A tryptophan lay in a loop just ahead of the active-site cysteines, offering a broad aromatic face to any partner. It belonged to our target, thioredoxin from Paenibacillus mucilaginosus, and the binder was a nanobody. Every structure and binding outcome here was computed, and none was measured.

The target: MAVQVLTDKTYEQFVASEKLVLVEFWARWCSYCKLMEPILAELSEEYRNRVTIATVDVETETETAERLNVQGLPTLLLYRNGRLLGQVNGFVPKETLTAELLDKALQL

The starting nanobody: DVQLQASGGGSVQAGGSLRLSCVASQNLGSDSAVGWYRQVPGSQRERVALIYDDKIEYAGSVEGRFTISRDNAKNSIYLQMNNLKPEDSAVYYCRAHRGYMYWGQGTQVTVSS

Modelled complex:
């Protein structure tokens, strides 16, 4: 499944309806977000049908970013059926995302 | 932790000018993304101007009238606003991003016709 783009109007229902979703908050002026982009594209393919990868542009989706108090970019949130399981603040290598977050969530 | 202090707002007649300043409590680094945003009560905060990656961007409604600049030696970000219009009335906020987003408190700009 390709990386999903969420909006202020779709965020809550999408996250609540997904079995497991990793959401990245980003902006075009965020240099570390540019480094995260290829990593998320790889994960969307590797975890297809197991974890949905989604993004929120904080420049256009200001209500969601404010409500969730997103203070740094990139910020990644992992949800199971709408419940927050984990959070990563700032850039991390792909191996950290897989080993510390995604693979742990899937073994539940 | 970085503190941002915006100032320079005030009341002005349409066609006038104002210069906003935003001073950071510590060096922001030349690689930081910096900008000005504005908000009218009841509306979402909107981008006015940004500096990032050696680029400058403006909202279409202010292009040609507003100029953003920065002075890293003074830890300062500026917005020169010329040919002001009543629709430019808003609270103006500066923001800096270097991993974390830091927001200034805001400064009121009121443009009367």
């Amino acid at each position: 499944m390709a990386v999903q783009v969420l909006t202020d109007k779709t965020y809550e229902q999408f996250v609540a309806s997904e079995k497991l979703v990793l959401v990245e908050f980003w902006a075009r002026w965020c240099s570390y977000c540019k480094l995260m982009e290829p990593i998320l594209a790889e994960l969307s393919e590797e975890y297809r049908n197991r974890v949905t990868i989604a993004t929120v542009d904080v420049e256009t989706e200001t209500e969601t970013a404010e409500r969730l108090n997103v203070q740094g970019l990139p910020t990644l949130l992992l949800y199971r059926n709408g419940r927050l399981l984990g959070q990563v603040n700032g850039f991390v290598p792909k191996e950290t995302l897989t080993a510390e977050l995604l693979d742990k969530a899937l073994q539940l | 932790d970085v503190q941002l202090q915006a100032s320079g707002g005030g009341s002005v007649q349409a066609g006038g000018s104002l210069r906003l300043s935003c001073v950071a409590s510590q060096n922001l680094g030349s690689d930081s993304a910096v900008g000005w945003y504005r908000q009218v009560p009841g509306s979402q905060r909107e981008r006015v101007a940004l500096i990032y990656d050696d680029k400058i961007e403006y909202a279409g409604s202010v292009e040609g009238r507003f100029t953003i600049s920065r002075d890293n030696a003074k830890n300062s970000i500026y917005l020169q606003m010329n040919n002001l219009k009543p629709e430019d009335s808003a609270v103006y906020y500066c923001r800096a991003h270097r991993g974390y987003m830091y927001w200034g408190q805001g400064t009121q700009v009121t443009v009367s016709s």

With each chain numbered sequentially, rather than by an antibody scheme, that tryptophan was the target's Trp29. The site also included neighbouring Arg28 and Cys30, helical Ser31, Tyr32 and Lys34, Glu59, and a loop from Val70 to Leu73. Every swap was made in the binder, starting from the best design so far, which I'll call the baseline.

We began with Tyr52→Phe + Tyr100→Gln, a variant predicted to associate less readily than the baseline. Tyr52, in CDR2, had rested against the target's Arg28 and Trp29, and Tyr100, in CDR3, against its Gln71. One swap removed a hydroxyl and the other an aromatic ring, but no reliable pose emerged, and either could have been responsible.

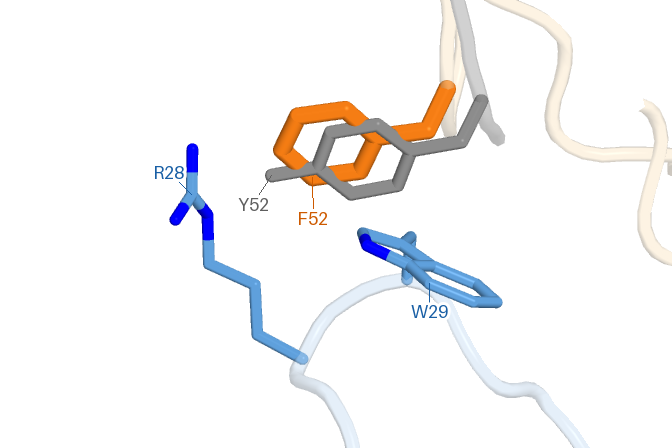
Tyr52→Phe beside the target's Arg28 and Trp29, with the old side chain gray, the new one orange and target residues blue. The close-ups each come from a single predicted structure, whose polar contacts are dashed; the description keeps to bonds found in a majority of the models.

Let's talk about Ser32→Ala + Gly99→Arg, which hurt predicted binding badly. Ser32, in CDR1, had no consistent partner, whereas Gly99, in CDR3, had hydrogen-bonded backbone to backbone with the target's Leu73. The variant could not be placed with confidence, leaving the fate of that bond unknown.

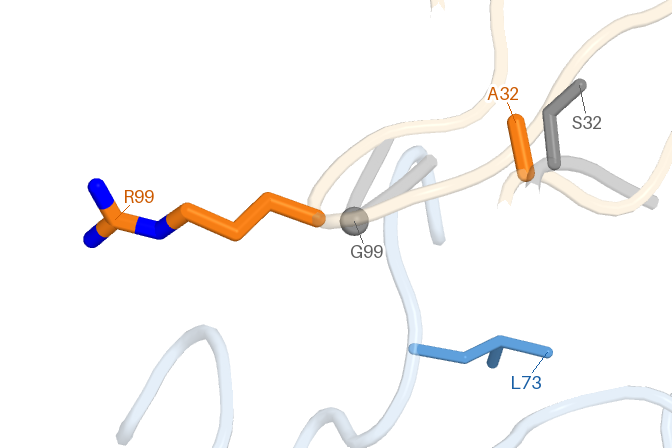
Gly99→Arg and Ser32→Ala, with the target's Leu73.

With Gly99→Arg alone, affinity was estimated to be lower than the baseline's. The pose was again uncertain. Replacing a flexible glycine may have disturbed the pairing with the target's Leu73, at least in this version of the binder. The milder loss suggested that Ser32→Ala had added to the previous one.

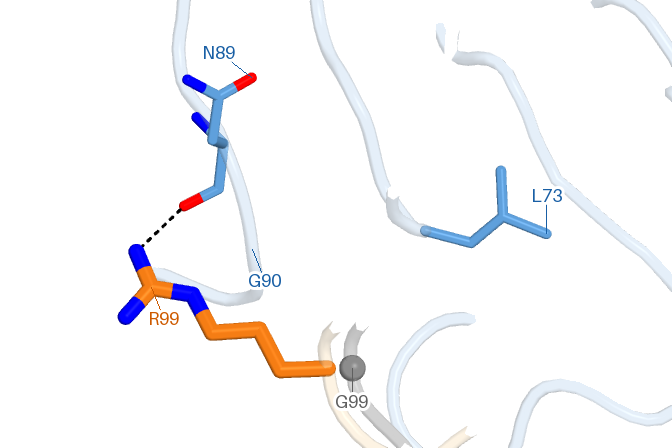
Gly99→Arg near the target's Leu73, Asn89 and Gly90.

Asp31→Asn + Met101→Phe seemed to help predicted binding, and became the baseline. In CDR1, Asn31 made a backbone hydrogen bond to the target's Ser31, where aspartate had held no steady contact. In CDR3, Phe101 kept methionine's packing on the target's Trp29, Gln71 and Leu73 and its backbone bond to Gln71, and also reached Gly72. A flat ring plausibly suited that surface, though the swaps shared the credit. Meanwhile, the binder's Tyr37 and Arg95 lost their bonds to the target's Glu59, and Tyr100 loosened from Gln71.

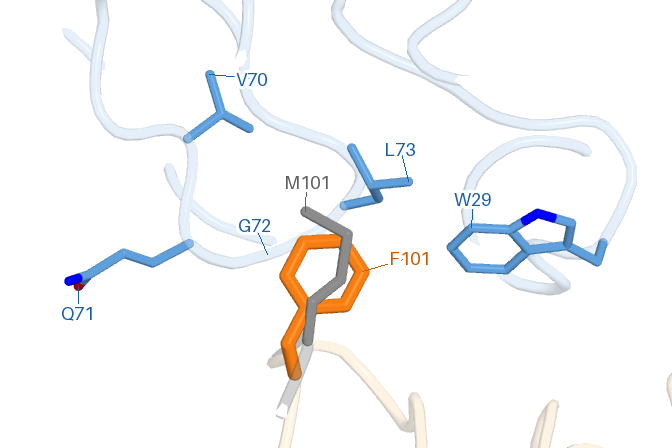
Met101→Phe among the target's Trp29, Val70, Gln71, Gly72 and Leu73.

It was His97→Phe that came next, and modelled binding worsened sharply. This CDR3 histidine had lain against the target's Trp29, Cys30 and Leu73 while hydrogen-bonding to the Leu73 backbone. Phenylalanine has no ring nitrogen for such a bond, a likely cause of the loss, though there was no trustworthy pose to inspect.

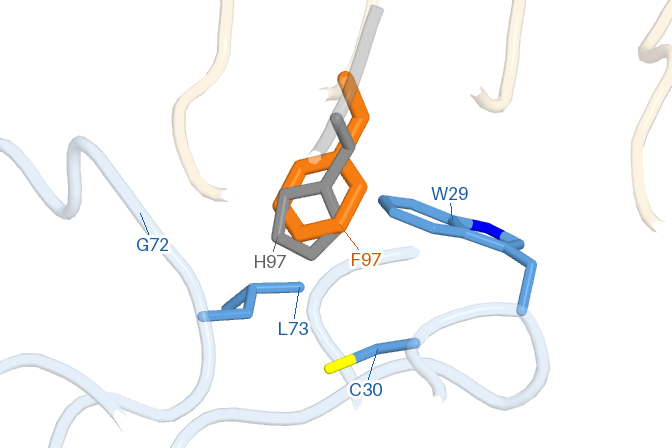
His97→Phe beside the target's Trp29, Cys30, Gly72 and Leu73.

Asn31→Asp + His97→Phe in the binder weakened predicted binding. This time the contacts could be read: Phe97 kept histidine's packing but lacked its hydrogen bond, and Asp31 lost the bond to the target's Ser31. The binder's Arg95 regained its salt bridge to Glu59 and Tyr100 its contact with Gln71, which may have softened the loss.

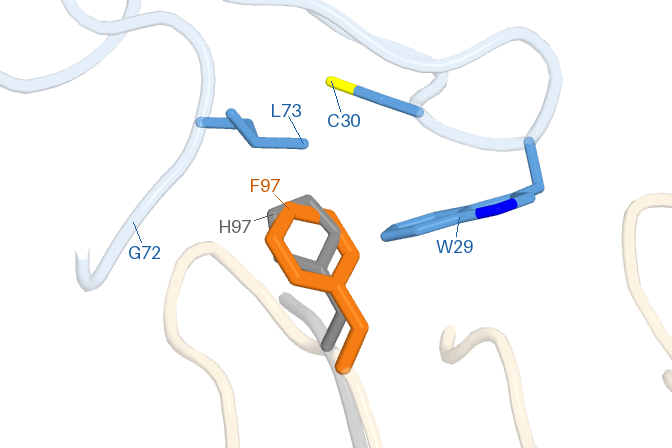
His97→Phe with the target's Trp29, Cys30, Gly72 and Leu73.

The Glu57→Met variant was predicted to associate far less readily than the baseline. Glu57, in CDR2, had formed a salt bridge with the target's Arg28. Uncharged methionine could not replace it, and no convincing complex was found, suggesting that the charge pair helped hold the binder in place.

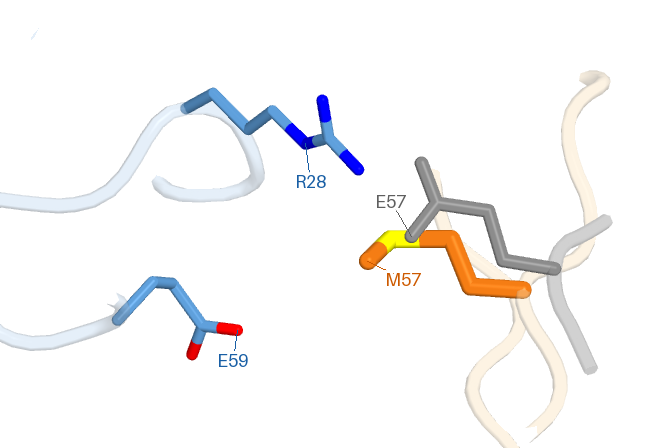
Glu57→Met near the target's Arg28 and Glu59.

Now let's take Asn31→Lys + Phe101→Arg, which did great harm to predicted binding. Long, positive side chains replaced the residue bonded to the target's Ser31 and the ring lying against its Trp29 and Leu73. Charge probably suited that greasy patch poorly, but with paired swaps and an unresolved pose, this remained a guess.

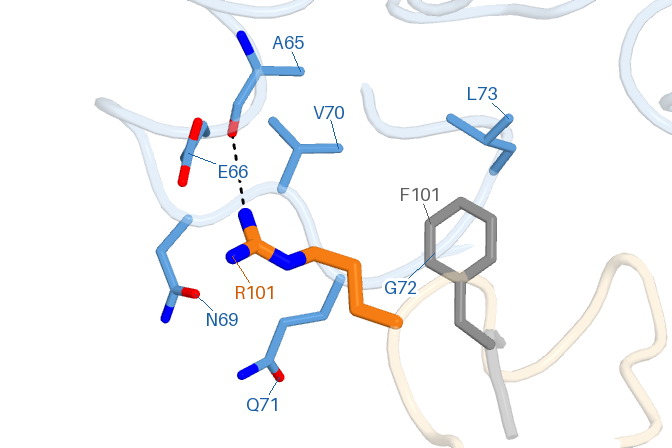
Phe101→Arg with the target's Ala65, Glu66 and Asn69 through Leu73.

For Ala33→Glu + Asp53→Tyr, estimated affinity was far below the baseline's. Little Ala33, in CDR1, had sat against the target's Trp29, and Asp53, in CDR2, had formed a salt bridge with its Lys34. No dependable pose remained. Crowding the tryptophan with an acid, losing the charge pair, or both could explain it.

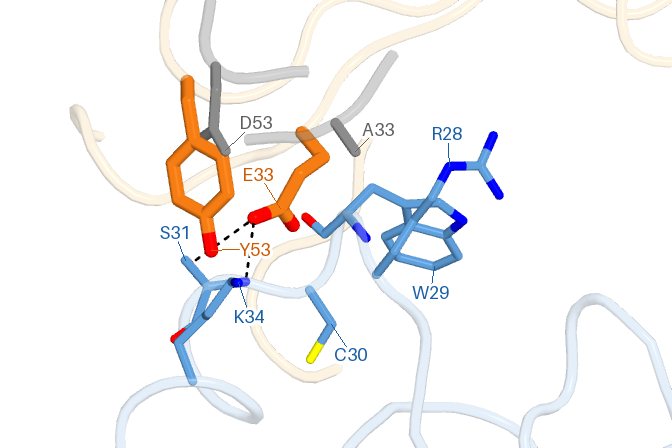
Asp53→Tyr and Ala33→Glu, with the target's Arg28 through Ser31 and Lys34.

Tyr52→Asp seemed to hurt modelled binding severely. In this baseline, Tyr52 both packed against the target's Arg28 and Trp29 and hydrogen-bonded to Arg28. Aspartate might have paired with the arginine, yet the variant found no clear placement. A short acid presumably could not cover the surface the ring had.

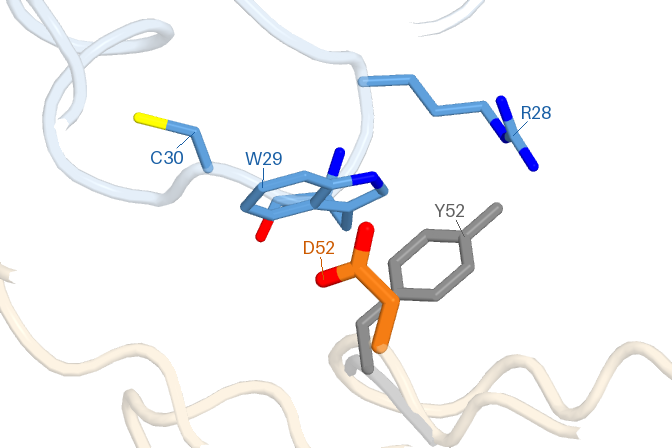
Tyr52→Asp, laid onto the earlier design's pose, beside the target's Arg28, Trp29 and Cys30.

Then it was the turn of Leu50→Asn, and predicted binding fell steeply. Leu50, in CDR2, had been another nonpolar neighbour of the target's Trp29. Asparagine is similar in size but polar, so although the pose was unreliable, the likely problem was an amide against the tryptophan.

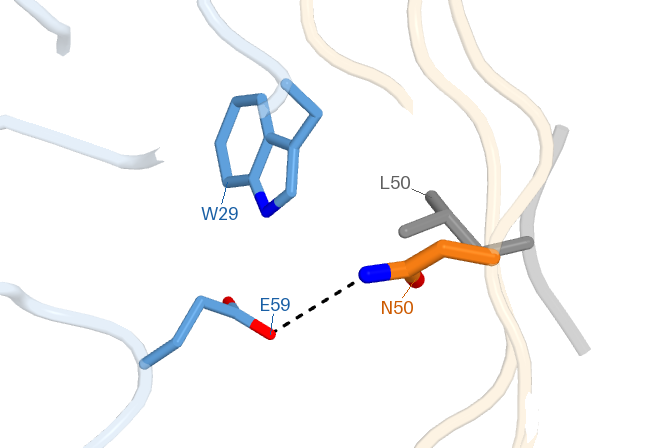
Leu50→Asn near the target's Trp29 and Glu59.

Asn31→Asp + Gly99→Arg in the binder left predicted binding about as it was, and the baseline stayed. Asp31 kept the backbone bond to the target's Ser31, so that bond did not require asparagine. Arg99 preserved the pairing with the target's Leu73 and added contact with Gly90. Arginine could therefore fit here, in a binder that differed from the earlier Gly99→Arg variant only by Phe101.

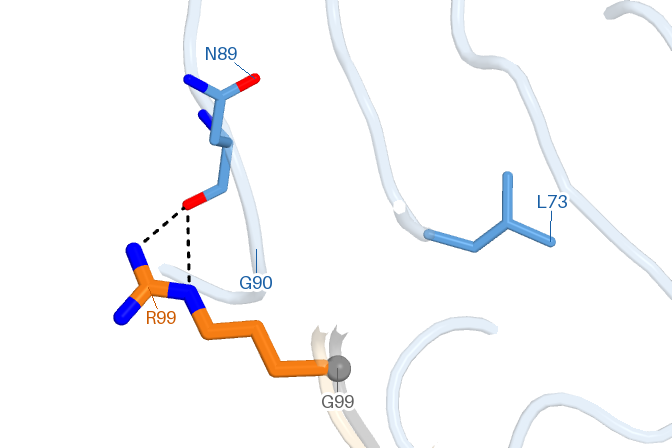
Gly99→Arg beside the target's Leu73, Asn89 and Gly90.

The Gly99→Arg + Phe101→Met variant was expected to associate much less readily than the baseline. Both positions had made backbone bonds to the target, at Leu73 and Gln71, and neither bond could be confirmed in the uncertain model. Arg99 had now fared poorly whenever methionine occupied position 101, hinting that the phenylalanine steadied CDR3 enough to tolerate it.

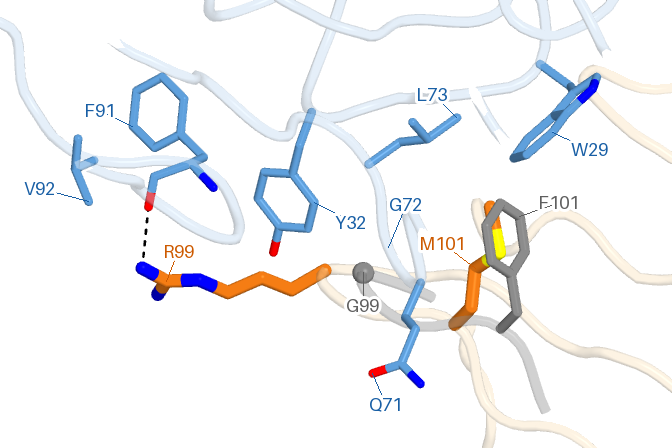
Phe101→Met and Gly99→Arg, with the target's Trp29, Tyr32, Gln71 through Leu73, Phe91 and Val92.

Let's turn to Glu57→Asn + Phe101→Asn, which damaged predicted binding heavily. Small, neutral amides replaced both the charge facing the target's Arg28 and the ring against its Trp29 and Leu73. No credible pose resulted, and the two losses could not be separated.

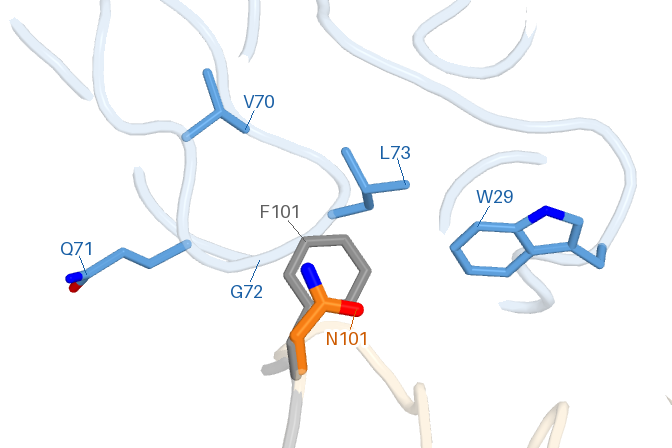
Phe101→Asn, laid onto the earlier design's pose, with the target's Trp29 and Val70 through Leu73.

With Phe101→Tyr, affinity was estimated to be much lower than the baseline's. Only a hydroxyl had been added, yet the binder no longer had a well-defined position. Phenylalanine may have fitted between the target's Trp29 and the Gln71 to Leu73 stretch too snugly to admit a polar tip.

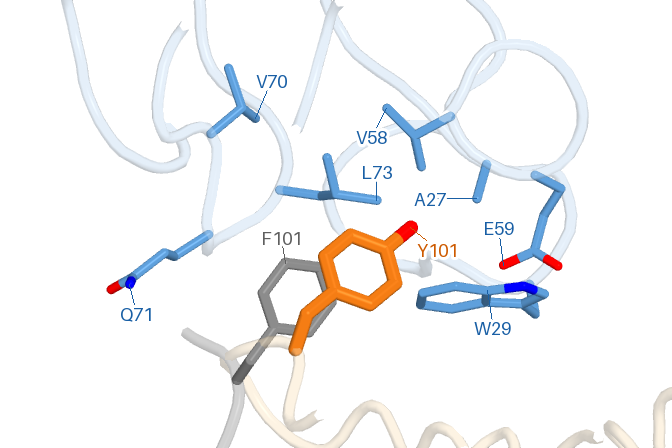
Phe101→Tyr with the target's Ala27, Trp29, Val58, Glu59, Val70, Gln71 and Leu73.

Ile56→Thr + Tyr100→Arg seemed to improve modelled binding, and both swaps were carried forward. Position 56, in CDR2, had no stable target contact before or after. Tyr100 had only grazed the target's Gln71, Gly72 and Asn89, and Arg100 merely brushed Gln71 and Gly72. The contacts did not explain the gain.

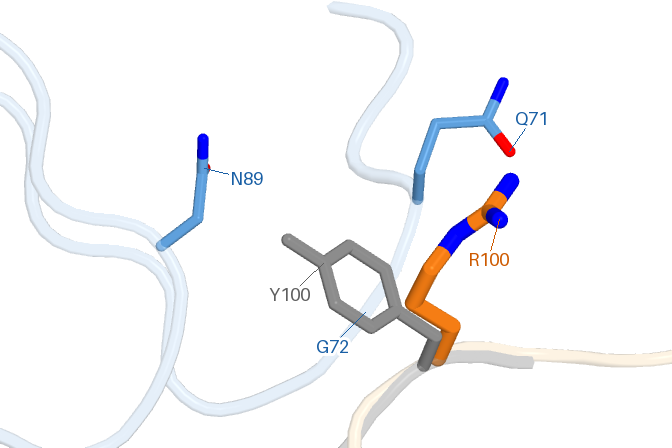
Tyr100→Arg near the target's Gln71, Gly72 and Asn89.

It was Arg95→Trp that followed, and predicted binding improved greatly, making this the baseline. Arg95, in CDR3, had already lost its salt bridge to the target's Glu59 and simply lay against Trp29. Trp95 had the same partner, but its broad, uncharged ring probably complemented the target's tryptophan better than an unpaired charge had.

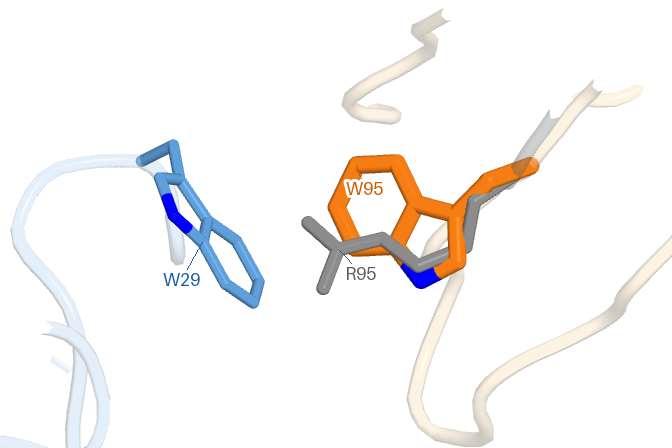
Arg95→Trp beside the target's Trp29.

That variant was the best overall, predicted to bind far better than the start and with a confidently modelled interface. It carried Asp31→Asn + Ile56→Thr + Arg95→Trp + Tyr100→Arg + Met101→Phe.

The final nanobody: DVQLQASGGGSVQAGGSLRLSCVASQNLGSNSAVGWYRQVPGSQRERVALIYDDKTEYAGSVEGRFTISRDNAKNSIYLQMNNLKPEDSAVYYCWAHRGRFYWGQGTQVTVSS

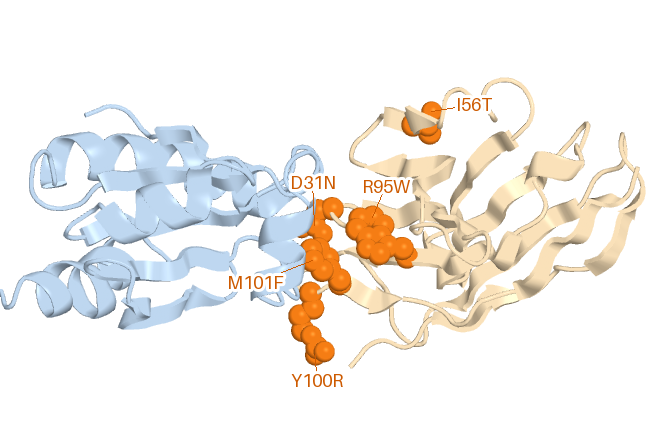
The whole final complex, with the target pale blue, the binder pale orange and side chains that differ from the start as orange spheres.

So what did this target want? The predictions favored surrounding its Trp29 with close-fitting, uncharged side chains: the binder's small Ala33, nonpolar Leu50, and aromatic Tyr52, Trp95 and Phe101. They favored histidine at 97, which could both pack and hydrogen-bond to the target's Leu73, and backbone pairing from binder positions 99 and 101 to Leu73 and Gln71. Around that core they favored acids, Glu57 facing the target's Arg28 and, less certainly, Asp53 facing its Lys34. The target's Glu59 ended up paired with the binder's framework Arg47, a contact no swap tested.

The predictions disfavored making binder position 50 polar, trading the ring at 52 for an acid, removing the charge at 57, losing the hydrogen bond at 97, and adding even a hydroxyl at 101. Arginine at 99 was tolerated only alongside Phe101, and even there it brought no predicted gain.